Designing a minibinder against a MOFRL family protein

The target is a MOFRL family protein from Bacteroidota.

Target sequence: MGYHAHILTAAATGSTETLSSELLRTAMEYNGPLPACLLMGGESTVIVKGTGKGGRNQQFALQAGLKLRQPNITILSGGTDGTDGPTDAAGAMVNMEIMNEAAAMGKNAREALSNNDAYTFFDGTKGLIRTGPTQTNVMDIMLALITDR

Starting binder sequence: MSDDDPRDLIKDILKLVFKGLNNGDYVLEKLLKLLEKDDDDDELRKLIKLFLKAFKRDDDDREGRGELILEYIALFLQFLSPDFVDDDEDDKR

Modelled complex:
């Protein structure tokens, strides 16, 4: 199963909302051979206004999840230090199946997003990524997988 | 065996990066065994060179390291697919 990999940038900066929207838009507009992976590296930012539990990578994934319209796209964001915010997760991934899984558990994506509570949204789903902490931090890795269905 | 679920592939990629950051000798040993046993492949040699550049460097060299890590992931995604490397291969995952 060979992925056609495309590096978009290794120096991504900006808000989680801007970067997640750009990655998702690029994935939805992708017209090349499949399966494909779009790769970004860098650091996103999030303005914490809520009292919830999460981090910038989990927020990135949740923002993308709210805008997902195709079942064949999966979005991931994770930190190479294995820790996203004050959580035990490196980040999260999302597709329409994971959004449906969370909804079936009674979770509300927009409430979680506005409260910076993405950890609680993804906890118990297949979207929360736990790798254990590392001793190093190089950057965040953000990617989109695009499959043929 | 690996499967075709994109979620498992993404998690495997992150675990591979994590292991490279924390235990590069272990990952290198596995890659070298693949080179000795399976294939005399120039792509696998390129993957090993990228790994050494990306994961055996000091953390203080963050700007160049990030690009190398992305190149490693990109080549890993292409190389570890049987469809890309052969017409004769069994399903290895």
């Amino acid at each position: 199963m060979g992925y056609h990999a495309h590096i978009l940038t290794a120096a991504a900066t900006g808000s989680t909302e801007t970067l997640s929207s750009e990655l998702l838009r690029t994935a939805m507009e992708y017209n090349g051979p499949l399966p494909a992976c779009l790769l970004m590296g860098g650091e996103s930012t999030v303005i914490v206004k809520g009292t919830g539990k999460g981090g910038r990578n989990q927020q990135f994934a949740l923002q993308a999840g709210l805008k997902l319209r195709q079942p064949n796209i999966t979005i991931l964001s994770g930190g190479t230090d294995g820790t996203d915010g004050p959580t035990d997760a490196a980040g999260a991934m999302v597709n329409m199946e994971i959004m449906n899984e969370a909804a079936a558990m009674g979770k509300n994506a927009r409430e979680a997003l506005s409260n910076n509570d993405a950890y609680t949204f993804f906890d118990g789903t297949k979207g929360l990524i736990r790798t254990g902490p590392t001793q190093t931090n190089v950057m965040d890795i953000m990617l989109a997988l695009i499959t043929d269905r | 065996m690996s499967d075709d679920d994109p979620r498992d592939l993404i998690k495997d990629i992150l675990k591979l990066v994590f292991k490279g950051l924390n235990n590069g000798d272990y990952v290198l040993e596995k890659l070298l065994k693949l080179l000795e046993k399976d294939d005399d492949d120039d792509e696998l040699r390129k993957l090993i060179k990228l790994f050494l550049k990306a994961f055996k460097r000091d953390d203080d060299d963050r700007e160049g390291r990030g690009e190398l890590i992305l190149e490693y992931i990109a080549l890993f995604l292409q190389f570890l697919s049987p469809d890309f490397v052969d017409d004769d291969e069994d399903d290895k995952r």

All structures and binding changes described here are computed predictions, and none has been checked by experiment.

The first design makes L9D in helix 1 of the binder, where Leu9 rests against the target's Tyr3. The variant should bind about as well as the starting sequence, which remains the working design. Asp9 only grazes the tyrosine, so the leucine's hydrophobic contact probably contributes little.

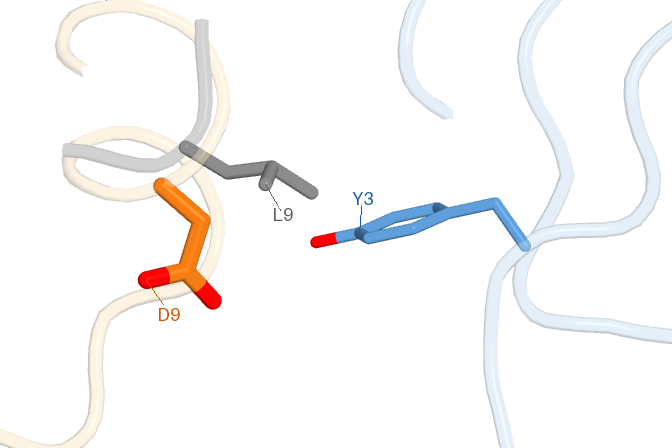
L9D beside target Tyr3, with the old side chain in gray, the new one in orange and the target in blue. In every panel, a dashed line is a polar contact in that particular model; only those that persist from model to model count as bonds in the text.

I73P replaces a helix 4 isoleucine that lies against target Leu39. Engagement with the target likely fades sharply, and Ile73 stays. No reliable bound arrangement emerges. Proline cannot donate a backbone hydrogen bond, and it probably distorts a helix that the interface needs.

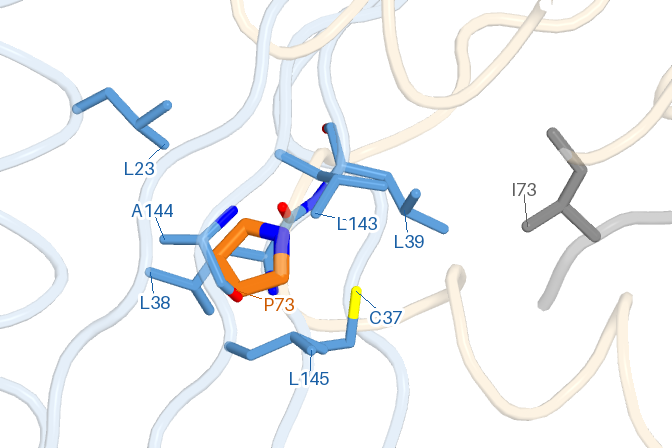
I73P laid onto the earlier design's pose, near target Cys37, Leu39, Leu143 and Leu145.

L14V+A74F alters both contacting helices: Leu14 touches target Leu76 and Ile129, and Ala74 touches target Ile7. Predicted affinity moves downward, and the pair is dropped. The complex is too uncertain to read new contacts from. Valine is shorter than leucine and less suited to a helix, while phenylalanine may be too bulky for the alanine's space; either could be responsible.

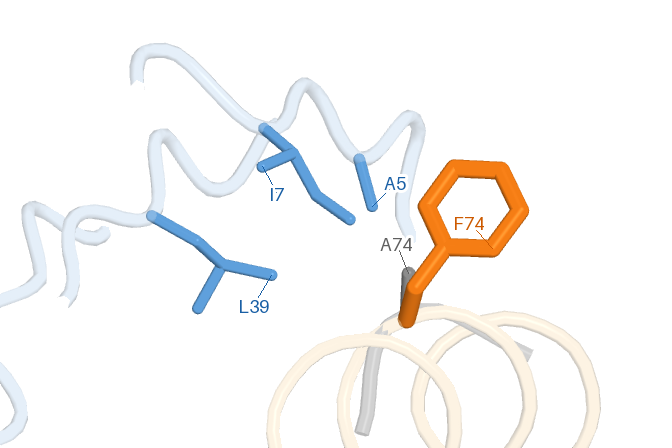
A74F with target Ala5, Ile7 and Leu39.

D4E lengthens an acidic residue in the binder's N-terminal loop that has no lasting contact with the target. The prediction: no change in binding, so Asp4 stays. Glu4 finds no stable partner either, as one might expect for a conservative substitution outside the interface.

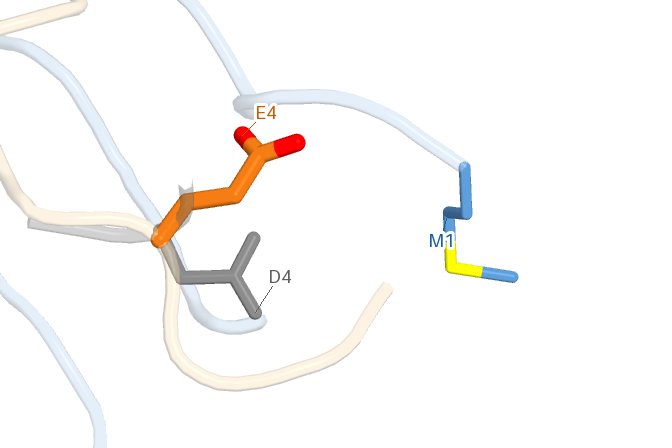
D4E with target Met1.

D3I+D4G removes two negative charges from the same loop, where neither aspartate holds on to the target. This variant should bind as well as the working design, and it is not adopted. Ile3 reaches target Thr147, Gly4 stays free, and binder Arg7 loses touch with target Ile98. A hydrophobic contact from a presumably mobile tail seems to be worth little.

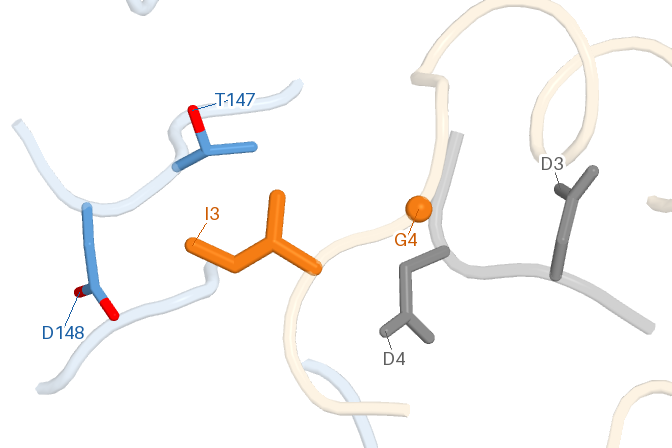
D3I+D4G near target Thr147 and Asp148, with the old binder laid onto the new pose.

R93D reverses the charge of the binder's C-terminal residue, which has no regular partner on the target. Engagement likely remains steady, and the working design keeps Arg93. The aspartate is equally unengaged, probably too far away for its charge to matter.

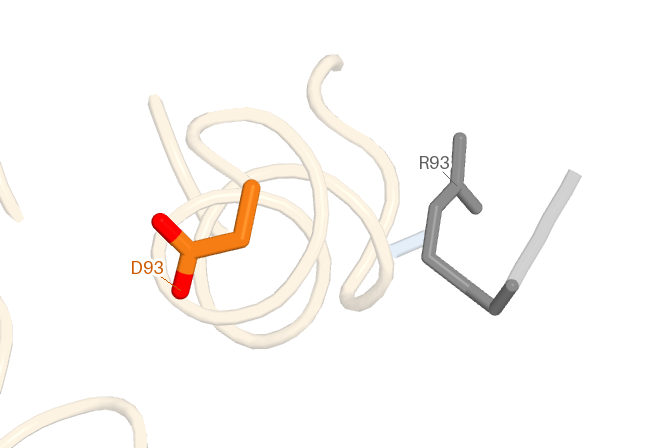
R93D with the old binder laid onto the new pose and no target residue close enough to draw.

D3S+R7E combines a substitution at the free Asp3 with a charge reversal in helix 1. Arg7 lies against target Met93, Ile98 and Lys126, forming a salt bridge with target Glu97 but sharing the lysine's positive charge. Predicted affinity moves upward, and this becomes the working design. Glu7 keeps the Met93 contact, forms a salt bridge with Lys126 and hydrogen bonds to target Asn95, though it now sits near the like-charged Glu97. Binder Gln78 also gains a backbone hydrogen bond with target Gly2. Since Ser3 has no stable contact, the glutamate is the likelier cause, but this design does not separate the two.

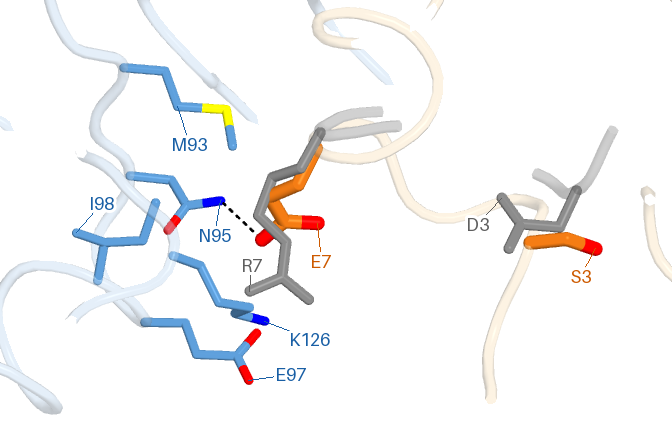
D3S+R7E with target Met93, Asn95, Glu97, Ile98 and Lys126.

E7R+A74G puts arginine back in place of the glutamate that contacts target Met93, Asn95 and Lys126, and trims Ala74, which now just brushes target Ala5, Ile7 and Leu39. The predicted result is a worse binder, and neither substitution is kept. Arg7 again lies beside the positive Lys126, this time without a bridge to Glu97, and Gly74 no longer reaches Ile7. That fits a preference for an acid at position 7, although glycine may also loosen helix 4.

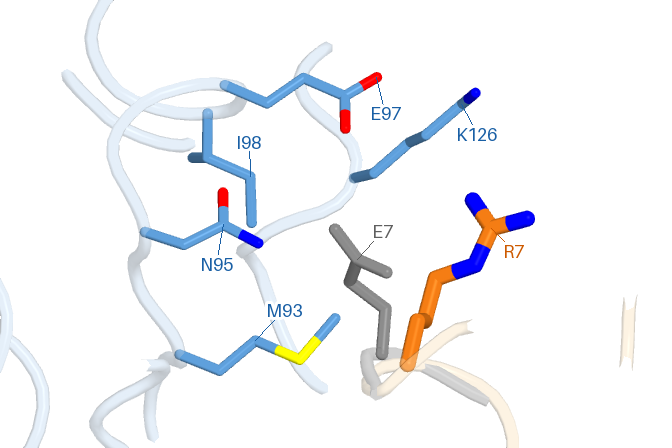
E7R with target Met93, Asn95, Glu97, Ile98 and Lys126.

L70P changes a helix 4 leucine nestled among target Ile7, Ala10, Met40 and Met139. The variant should bind far less tightly than the working design and is discarded. It cannot be placed on the target with any certainty. As at position 73, proline probably both removes hydrophobic packing and disrupts the helix.

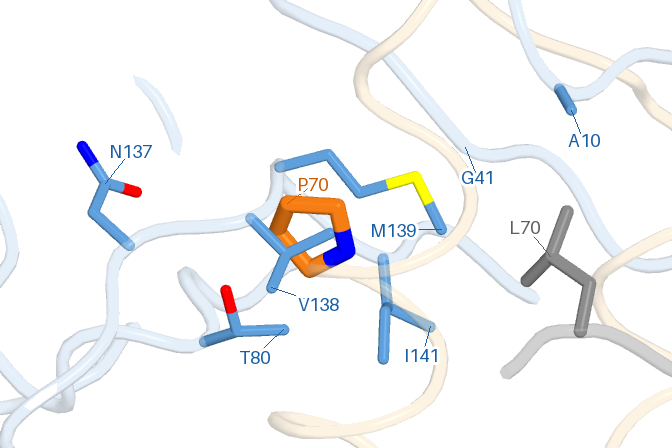
L70P laid onto the earlier design's pose, near target Ala10, Gly41, Val138, Met139 and Ile141.

I69T changes the neighboring isoleucine, which leans on target Val138. Engagement likely fades, so Ile69 stays. Again there is no dependable model of the complex. Threonine keeps the branched shape but is smaller and carries a hydroxyl, which presumably makes it a poorer partner for a valine.

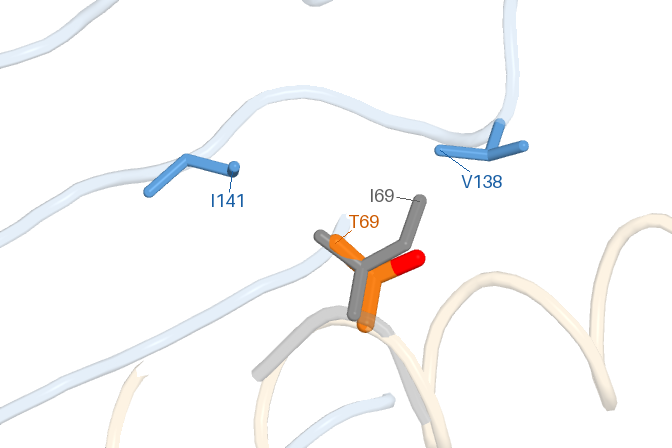
I69T with target Val138 and Ile141.

L14R+F18L alters successive turns of helix 1. Leu14 contacts target Leu76 and Ile129, while Phe18 covers target Thr80, Gly82, Thr131 and Thr134. Computed affinity moves downward, and the working design stands. Arg14 trades its hydrophobic partners for a hydrogen bond to Thr131, and Leu18 reaches only Thr134. Binder Glu7 also loses its bond to target Asn95, and binder Val17 parts from target Ile141. The new polar contact apparently does not repay these losses, though the cost cannot be assigned to either substitution alone.

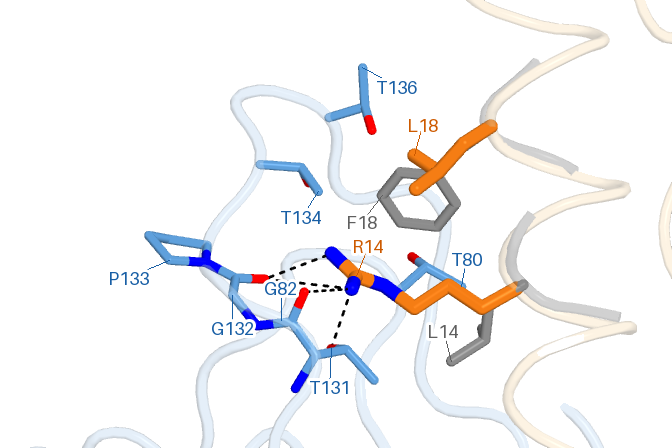
L14R+F18L near target Thr80, Gly82, Thr131 and Thr134, with the old binder laid onto the new pose.

P6N replaces the proline near the start of helix 1, in light contact with target Thr74, Leu145 and Thr147. The prediction is a worse binder, and Pro6 is retained. Asn6 hydrogen bonds to target Tyr3 and touches Thr147, and binder Lys11 gains hydrogen bonds to the target backbone. However, binder Leu9 comes away from target Leu145, and binder Ile10 from target Thr74 and Leu76. The proline may help seat the helix in a way that extra hydrogen bonds cannot replace.

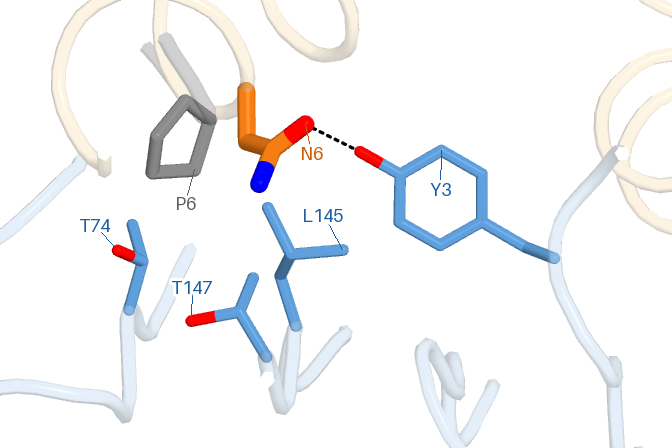
P6N with target Tyr3, Thr74, Leu145 and Thr147.

G66L adds a side chain to helix 4 where Gly66 scarcely reaches target Val138 and Met139. The variant should bind more tightly than the working design, and it takes over that role. Leu66 settles against target Gly41 and Met139. Binder Arg62 and Glu63 also meet that methionine as binder Leu70 leaves it, and Arg62 hydrogen bonds to the backbone of target Asn137. Leucine probably fills space that glycine left empty, and it may stabilize the helix as well.

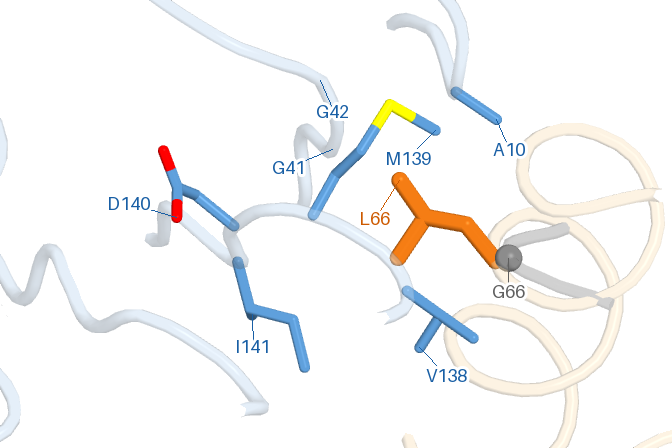
G66L with target Gly41, Val138, Met139 and their neighbors.

L80V shortens a loop residue beyond helix 4 that only skims target Met1. Engagement likely remains steady, and Leu80 stays. Val80 has no persistent contact, and binder Leu77 and Gln78 lose their backbone hydrogen bonds with target Gly2, which suggests that this edge of the interface is forgiving.

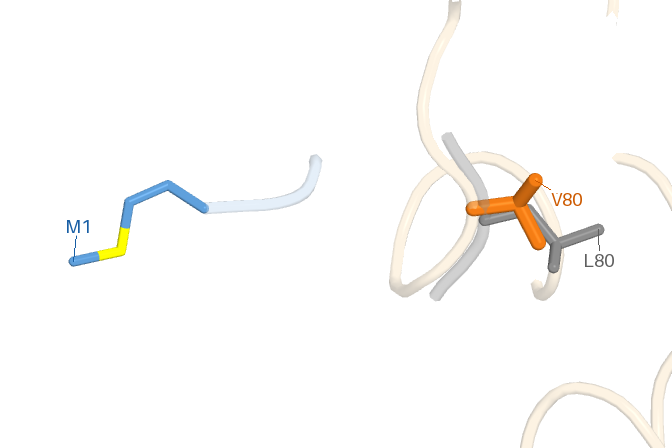
L80V beside target Met1.

F18Q puts an amide in place of the helix 1 ring that lies over target Thr80, Gly82, Thr131 and Thr134. Modelled affinity moves upward, and the substitution joins the working design. Gln18 stays against those threonines while hydrogen bonding to Thr131 and the backbone of target Gly79. Packing shifts elsewhere too, with binder Lys11 gaining target Met93 and binder Leu14 losing target Ile129. This patch of hydroxyls and loop backbone probably prefers a side chain that can both pack and hydrogen bond, which neither phenylalanine nor the earlier leucine can do.

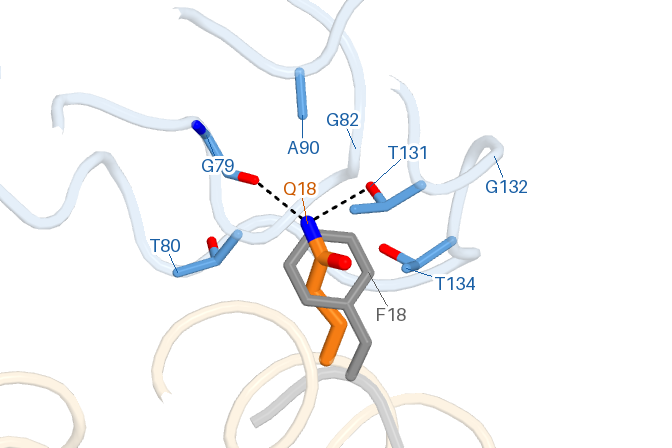
F18Q with target Gly79, Thr80, Gly82, Thr131 and Thr134.

I13V+E63D shortens two side chains by one carbon each. Ile13 in helix 1 touches target Leu143, and Glu63 in helix 4 touches target Ala11. The computed outcome: a worse binder, which is set aside. Val13 still meets Leu143, Asp63 has only a glancing contact with target Met139, and binder Leu21 loses target Val138. Reduced reach may loosen the fit, but these small differences do not clearly explain the result.

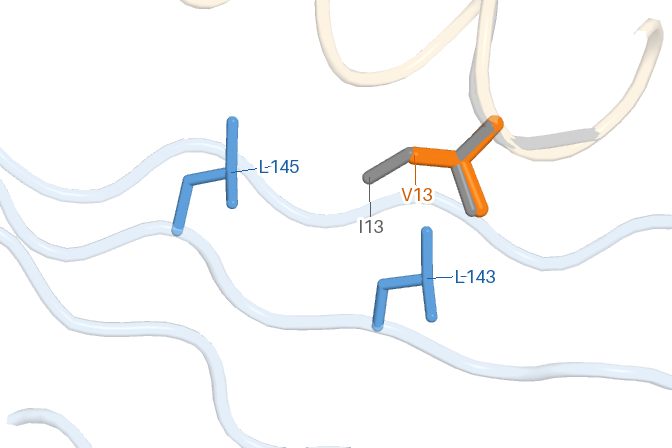
I13V with target Leu143 and Leu145.

M1S+I10A changes the binder's unengaged first residue and cuts back Ile10, which spreads from helix 1 over target Thr74, Ile75, Leu76, Met93, Leu143 and Leu145. The variant should bind more tightly than the working design, and both substitutions are carried forward. Ser1 remains free, Ala10 touches only Leu76, and binder Leu70 loses target Leu39 and Ile141, so the contacts do not explain the gain. Alanine may favor the helix or relieve crowding, but that is conjecture, and neither substitution is tested alone.

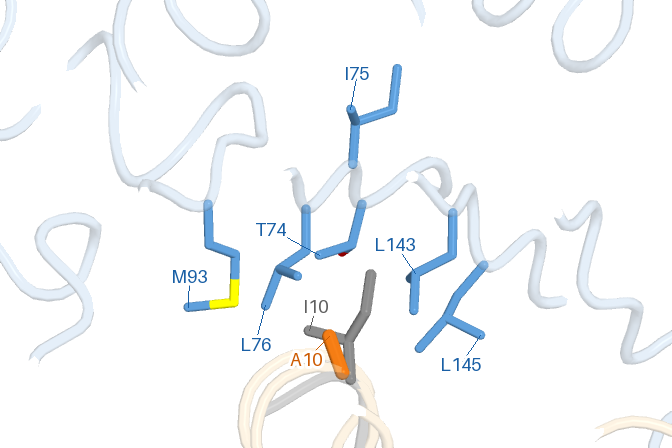
I10A with target Thr74, Ile75, Leu76, Met93, Leu143 and Leu145.

L9D+L21M acts toward both ends of helix 1. Leu9 now contacts target Met1, Tyr3 and Leu145, and Leu21 contacts target Thr136 and Val138. Engagement likely remains steady, and the working design is unchanged. Asp9 keeps only Tyr3, to which it hydrogen bonds, while Met21 retains the leucine's partners and adds target Thr80 as binder Gln18 loses it. The gains and losses may roughly cancel, and aspartate again appears tolerated at position 9.

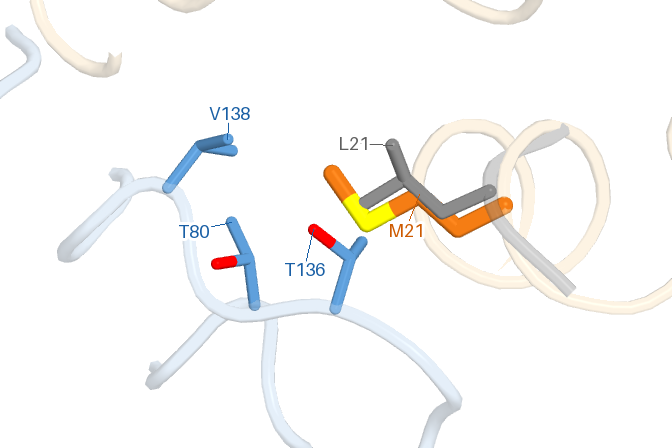
L21M with target Thr80, Thr136 and Val138.

The best design overall carries M1S+D3S+R7E+I10A+F18Q+G66L. It is predicted to bind far better than the starting binder, and its interface is modelled with confidence.

Final binder sequence: SSSDDPEDLAKDILKLVQKGLNNGDYVLEKLLKLLEKDDDDDELRKLIKLFLKAFKRDDDDREGRLELILEYIALFLQFLSPDFVDDDEDDKR

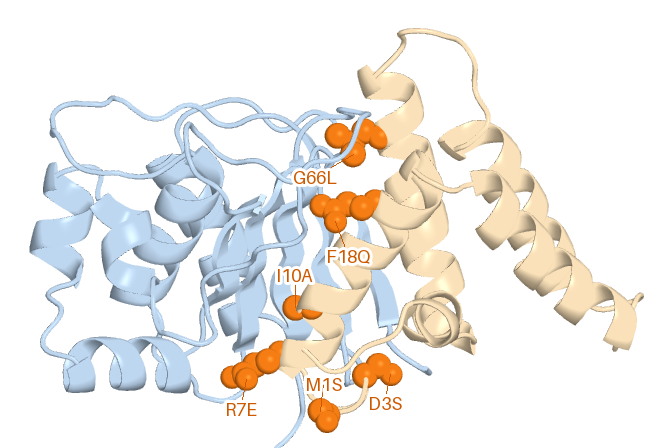
The whole final complex, with the target in pale blue, the binder in pale orange and the side chains that differ from the start as orange spheres.

The predictions favor a binder that lays two intact helices across the target's largely hydrophobic strands and adjoining loops. On helix 4, they favor aliphatic side chains: Leu66 against target Gly41 and Met139, Ile69 against target Val138, Leu70 against target Ile7, Ala10 and Met40, and Ile73 against target Leu39. On helix 1, they favor keeping Pro6 and, on the evidence of paired substitutions only, a small alanine at position 10 with full-sized Ile13 and Leu14 facing target Leu143 and Leu76.

Polar residues are favored where the target offers matching partners. The clearest case is Gln18, which bonds to target Gly79 and Thr131, and a probable one is Glu7, beside target Asn95 and Lys126. Binder positions 9 and 80 and the chain ends appear tolerant. The predictions argue most strongly against proline within helix 4, and also against a smaller, polar residue at position 69. More tentatively, they discourage replacing Ala74 with glycine or a bulky ring, and giving up the hydrophobic packing of Leu14 for a hydrogen bond.